User: The target is large ribosomal subunit protein bL17.

Target sequence: MRHRKKGRHLNKSVSHRKALFKNLCFSLIKHEMIRTTLSKAKELRHYIEPLITLSKKDTVSNRRLAFNKIPSKEIVAKLFTELGHRYLMRNGGYIRIIKQRLRPGDNAIIALVLLA

Starting minibinder: MSLVKRIEELFKKHIKDPDKEPGVYEDKEGEIWIAEIPKKGKPAPEYMEAVVFKNLEDALKYVKKLLQ

Modelled complex:
């Protein structure tokens, strides 16, 4: 049973965050609008913007790279056939983050993330 | 015309910045977000701020007050 504990806390945390942001990217591409915390919204930018940049060149290699990130044919198809064309002439800034205007001492600030 | 569209049209009359347009969104919780967002082709800030309402009725009431 001692070998069951060898999993790095850091490695497990990285894996869990990676899965979280994979799901957020899926939802954002599918619905074009998600509600999350502001901190997750800011971090989501780092996951979604490379995917949209990747989608600007529709090649078999790039579709495979995107599929490795989000294993869904539907989402990869939308990414390359719609979003890549939509943002072809834009350099970054593919999402909008809209936060609630609040001053919550201890509460997490809620945000919407939208495709621009 | 949807109530969201009605709120957009009313809020648009309030917006003074010619580079901004209304953003009115309903999230999955049913809450209504009202913000000024940059028009197409205008630079987007890192993030924007919205006033949030529990429902469409409250959002509409707010926008009507802005126009009084």

Every structure and change in binding discussed here is a computed prediction, not a measurement.

The first mutant combines Y25V and E49Y. The binder's Tyr25 rests on the target's Met33, Ile98, Leu112 and Leu114, while its Glu49 forms salt bridges with target Lys99 and Arg101. Is this mutant predicted to bind more or less avidly than the start?

Expert: Far less avidly in the prediction, which finds no reliable placement for it. Valine probably covers less of the hydrophobic patch, and tyrosine gives up the salt bridges, but the two effects cannot be separated. The start remains the running best.

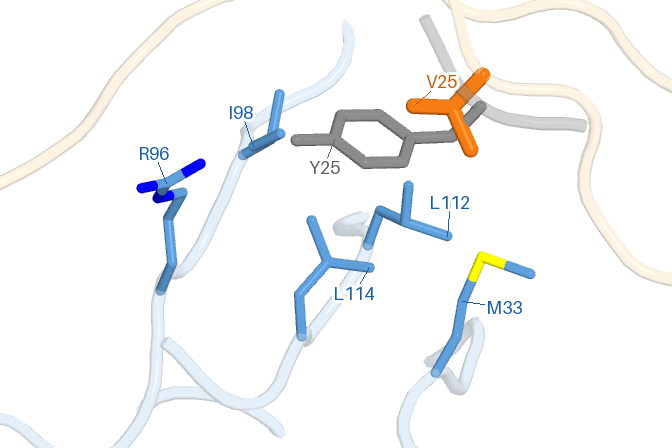
Y25V beside target Met33, Ile98, Leu112 and Leu114, with the old side chain gray, the new one orange and target residues blue. Throughout, dashed lines are the polar contacts of just the one model drawn; a bond that most other predictions lack is treated as absent in the text.

User: The binder's Met48 lies against target Arg96 and Ile98. Its backbone hydrogen-bonds to target Ile97 and Lys99, and that of Ala50 to Lys99 and Arg101. Following M48I and A50D, how does predicted binding compare?

Expert: It is much worse, with no dependable pose. Both residues belong to the binder's third strand, which pairs with a target strand, so either change might disturb that pairing.

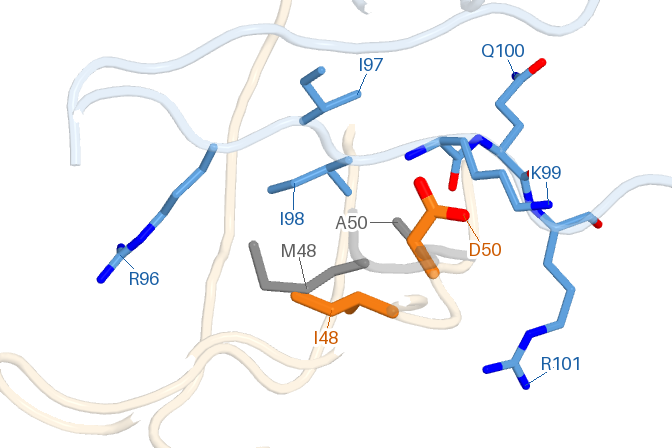
M48I and A50D laid onto the earlier design's pose, beside target Arg96 through Arg101.

User: Ala44, in a binder loop, has no lasting contact with the target. In what direction, if any, would A44M move binding?

Expert: Predicted binding stays about level. Methionine reaches target Arg96, but that contact seems to add little here, and the change is not kept.

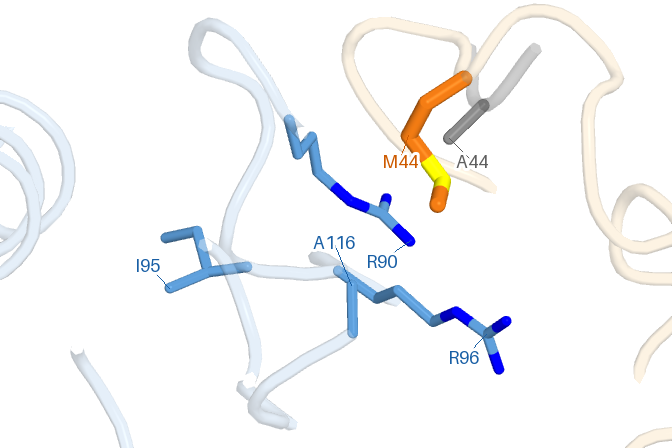
A44M near target Arg90, Ile95 and Arg96.

User: The binder's loop residue Tyr47 touches target Lys42, Ile97 and Lys99. In the model, does Y47H tighten or loosen the complex?

Expert: Neither; the modelled complex is about as tight. Histidine keeps Ile97 and Lys99 but loses Lys42, suggesting that a smaller ring suffices.

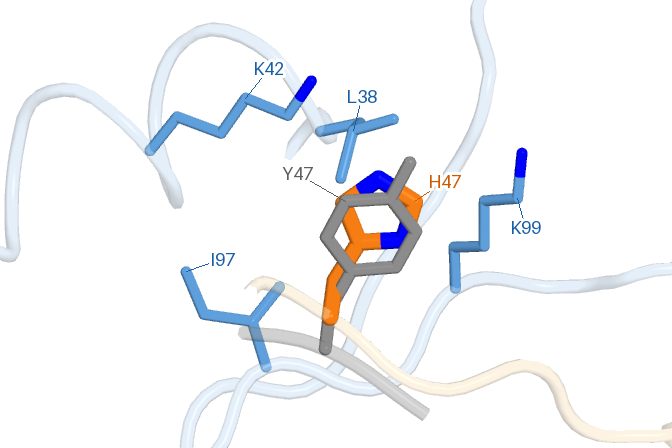
Y47H beside target Lys42, Ile97 and Lys99.

User: The binder's Glu49 pairs with target Lys99 and Arg101, which Ala50 also holds through its backbone. Do E49A and A50Y together compromise recognition?

Expert: Yes, predicted recognition suffers severely, and no convincing complex emerges. Alanine cannot make the salt bridges, and tyrosine may crowd the paired strands. Either could be responsible.

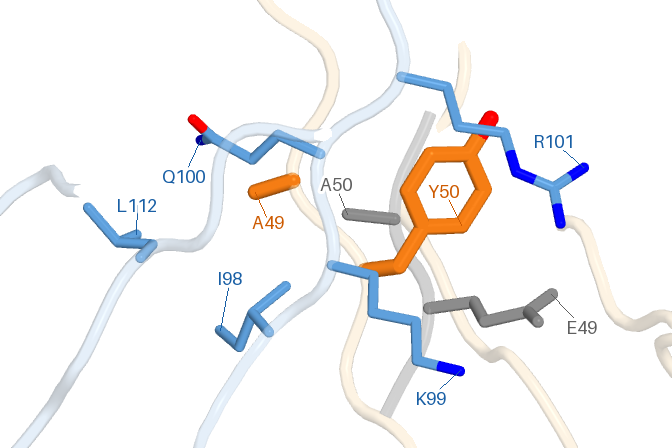
A50Y and E49A beside target Ile98, Lys99, Gln100 and Arg101.

User: In the binder's first and second strands, Glu26 grazes target Met33 and Ala35 grazes target Ile98. Would a mutant with E26Q and A35K bind more or less avidly?

Expert: Much less avidly, the model predicts, and it cannot settle on a pose. Such faint contacts do not explain the loss. A long, charged lysine may fit poorly near Ile98, though it is not tested alone.

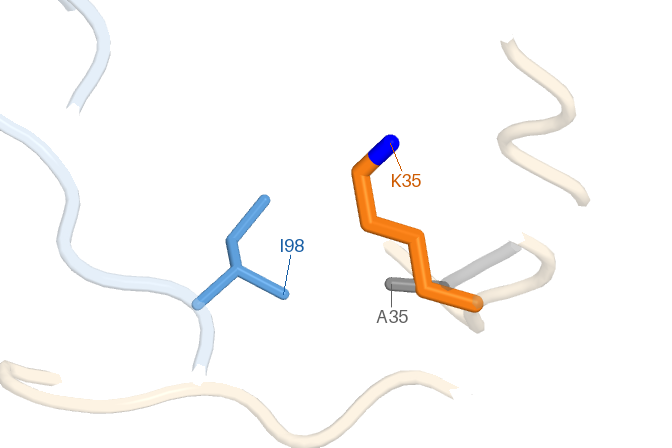
A35K beside target Ile98.

User: The binder's Asp27 lies against target Arg35 in a salt bridge, and its Glu46 hydrogen-bonds to target Arg45 through a backbone contact. How does the binder compare after D27G and E46K?

Expert: It is predicted to bind far worse. Neither new residue keeps a stable contact, and binder Glu29 also loses Arg35. Removing acids and adding a lysine probably suits this positively charged surface poorly.

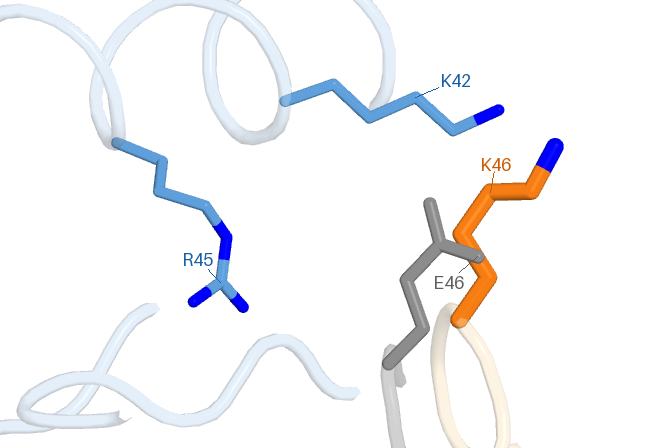
E46K near target Lys42 and Arg45.

User: Val52, on the binder's third strand, touches target Gln100. Which way would V52I move binding?

Expert: Hardly at all in the prediction. Isoleucine keeps Gln100 and also reaches target Ile110, with no evident benefit. The start is still the running best.

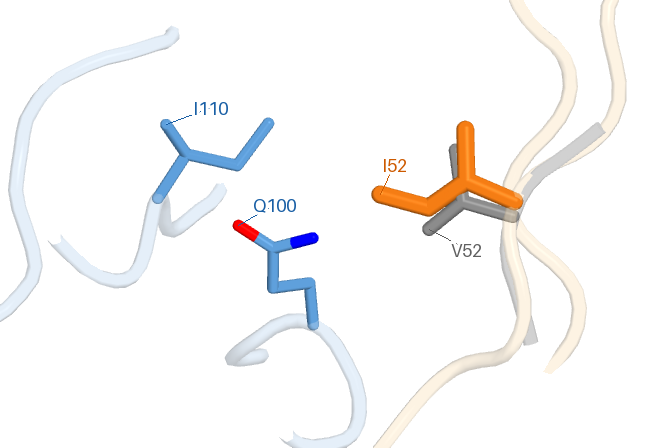
V52I beside target Gln100 and Ile110.

User: The binder's Met48 sits on target Arg96 and Ile98 within the strand pairing. Does M48E tighten or loosen the modelled complex?

Expert: It tightens the modelled complex. Glutamate keeps both contacts and the backbone bonds to target Ile97 and Lys99, and binder Ile37 now meets Arg96. A negative charge near that arginine probably helps, although no salt bridge appears in this structure. The M48E mutant becomes the running best.

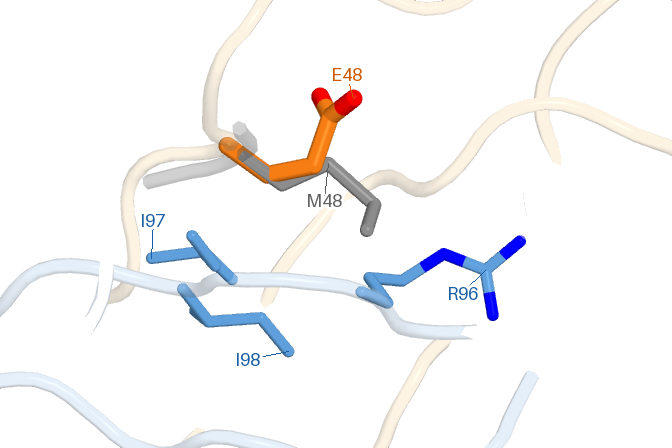
M48E beside target Arg96, Ile97 and Ile98.

User: The binder's Glu48 now lies against target Arg96 and Ile98. Does E48K compromise recognition?

Expert: Yes, predicted recognition falls sharply. The backbone bonds survive, but lysine puts a positive charge close to Arg96. Glutamate above methionine and lysine far below glutamate is the pattern expected if charge matters here. Glu48 stays.

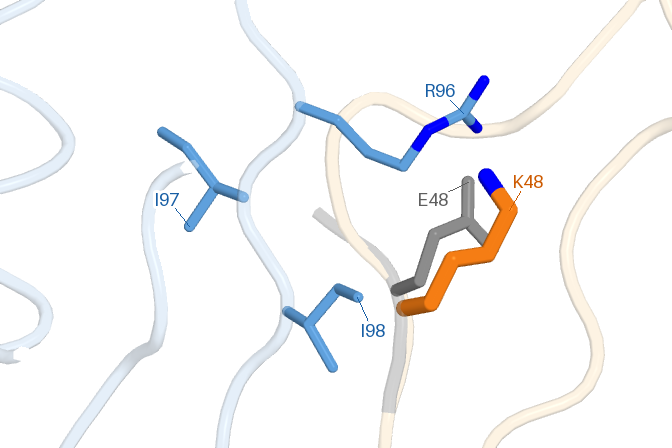
E48K beside target Arg96, Ile97 and Ile98.

User: In the binder's loops, Glu29 leans on target Arg35, while Ala44 makes no regular contact. With E29F and A44M, is binding more or less avid than for the running best?

Expert: More avid, by prediction. Phe29 lies against Arg35, and Met44 reaches target Arg96. An aromatic ring can sit favorably on arginine, but E29F is never tested alone, and A44M was neutral in a design lacking Glu48, so the credit belongs to the pair. Both join M48E in the running best.

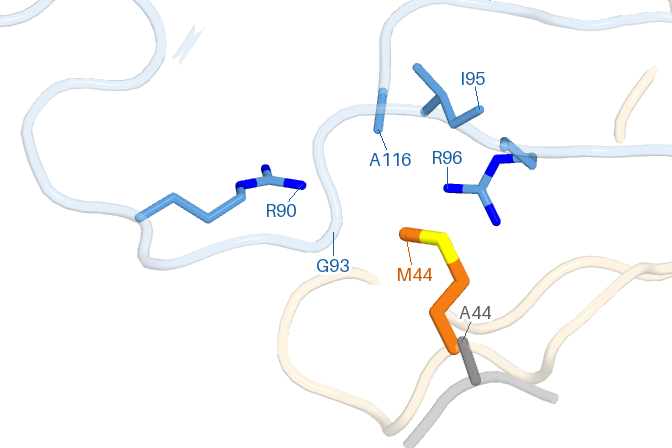
A44M near target Arg90, Ile95 and Arg96.

User: Trp33, on the binder's second strand, touches target Ile98, Lys99, Gln100, Ile110, Ala111 and Leu112. How does the binder fare following W33M?

Expert: Its predicted binding is far worse, and its placement becomes uncertain. A slender, flexible methionine probably cannot fill the space covered by tryptophan's broad, rigid rings.

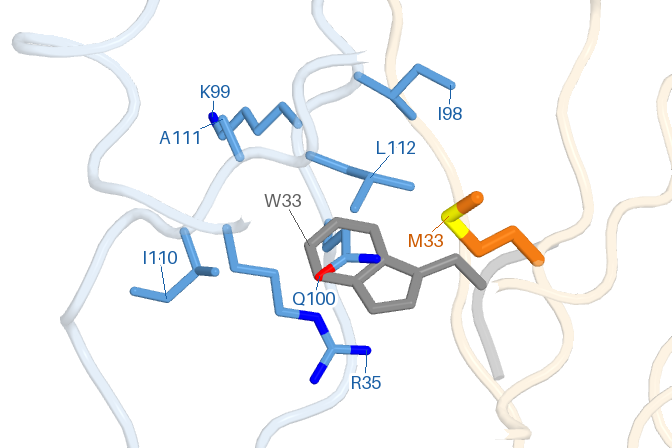
W33M among target Ile98, Lys99, Gln100, Ile110 and Leu112.

User: The binder's Asp27 forms a salt bridge with target Arg35, as its Glu49 does with Lys99 and Arg101. Where would D27E and E49M take binding?

Expert: Downward, in the prediction. The longer Glu27 touches target Leu112 instead of pairing with Arg35. Met49 still lies against Lys99 and Arg101 but has no charge to offer. Binder Glu48 picks up contact with target Arg96, yet the lost salt bridges likely matter more.

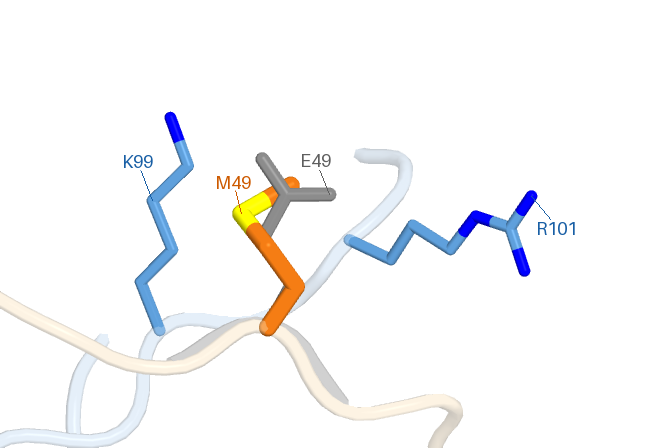
E49M beside target Lys99 and Arg101.

User: The binder's Tyr25 covers target Met33, Ile98, Leu112 and Leu114. Its Glu46 now has a salt bridge to target Lys42 besides the backbone bond to Arg45. Do Y25I and E46F tighten or loosen the complex?

Expert: They loosen the modelled complex. Ile25 loses Ile98 but keeps the rest. Phe46 retains the Arg45 bond and touches Lys42 without a charge pairing. Either loss could account for the result, despite a new salt bridge between binder Glu48 and target Arg96.

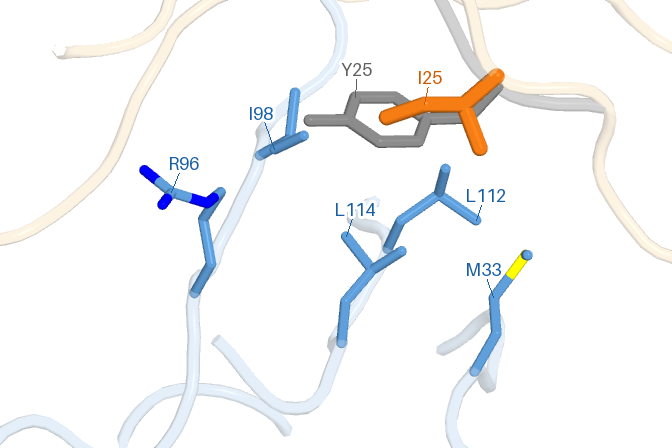
Y25I beside target Met33, Ile98, Leu112 and Leu114.

User: Val51, on the binder's third strand, rests against target Arg101. Does V51K compromise recognition?

Expert: No, predicted recognition is essentially unaffected. Lysine only brushes Arg101, perhaps bending away from the like charge.

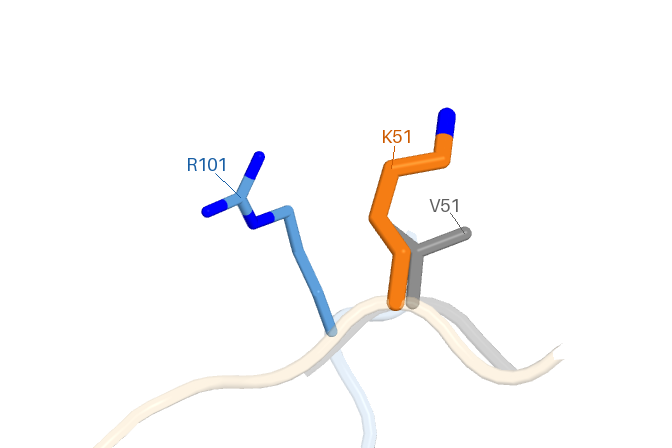
V51K near target Arg101.

User: And with V51E replacing that same valine beside target Arg101, is binding more or less avid?

Expert: About equally avid in the model. Glutamate keeps the contact and adds a salt bridge to Arg101. Since neither charge shifts the outcome, this side chain seems to contribute little, and valine stays.

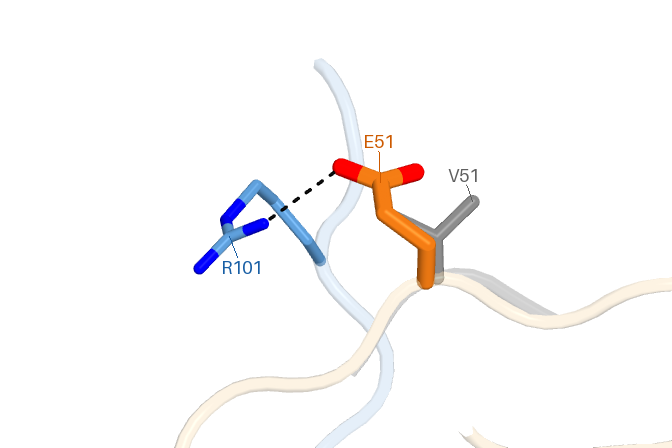
V51E beside target Arg101.

User: The binder's Tyr47 lies against target Lys42, Ile97 and Lys99. How does binding compare after Y47W?

Expert: It is predicted to be comparable. Tryptophan keeps those contacts and adds target Leu38, but binder Glu46 loses its salt bridge to Lys42, and Glu48 its contact with target Ile98. Gains and losses may cancel, and histidine's similar result suggests that ring size matters little.

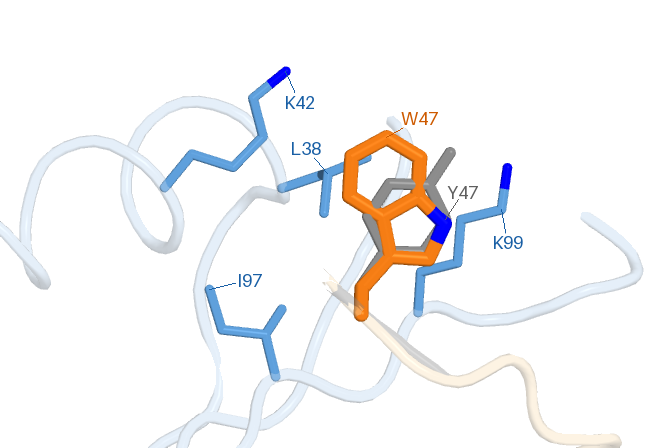
Y47W beside target Leu38, Lys42, Ile97 and Lys99.

User: The binder's Glu26 only skims target Met33. In what direction would E26V move binding?

Expert: Predicted binding stays put. Valine skims Met33 too, while binder Glu48 gains contact with target Arg96. This tolerance makes A35K the likelier cause of the earlier loss with E26Q, without proving it. The change is not kept.

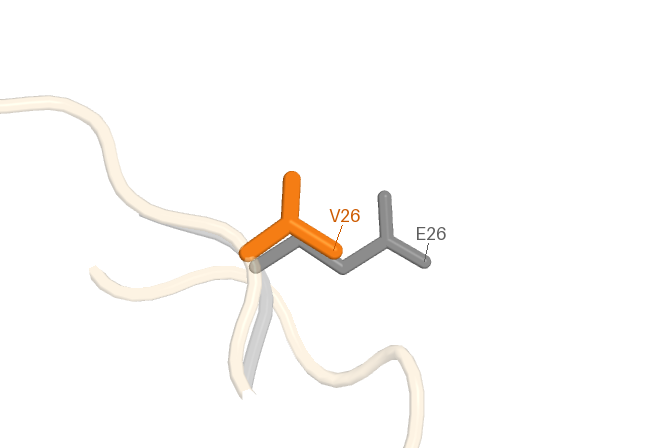
E26V, with no target residue close enough to be drawn.

User: Which design is best overall, and what does this target want from a binder?

Expert: The best carries M48E, E29F and A44M. It is predicted to bind far better than the start, with a confidently modelled interface.

Final sequence: MSLVKRIEELFKKHIKDPDKEPGVYEDKFGEIWIAEIPKKGKPMPEYEEAVVFKNLEDALKYVKKLLQ

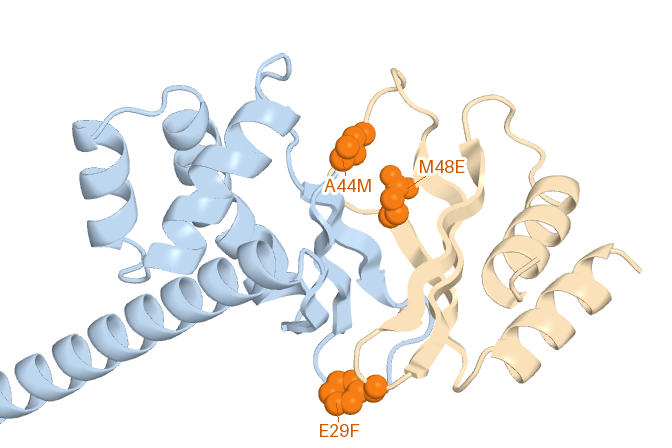
The final complex, with the target pale blue, the binder pale orange and side chains that differ from the start as orange spheres.

The predictions favor a binder strand whose residues 48 and 50 pair through the backbone with target Ile97, Lys99 and Arg101. Beside it they favor large aromatics: Trp33 over the surface around target Ile98 and Ile110, and probably Tyr25 on the patch around Met33 and Leu114.

They also favor acids facing the target's positive charges. The clearest case is Glu48 near Arg96. Asp27 at Arg35, Glu46 at Lys42 and Glu49 at Lys99 and Arg101 look useful too, though they were only changed in pairs. Phe29 and Met44 are favored together, lying against target Arg35 and Arg96. Binder positions 26, 47, 51 and 52 tolerate the replacements tried, and extra contacts there bring no predicted gain.

The predictions argue against shrinking Trp33 or putting a positive charge at binder position 48 and, less certainly, against shrinking Tyr25, removing those salt bridges, or enlarging Ala35 or Ala50.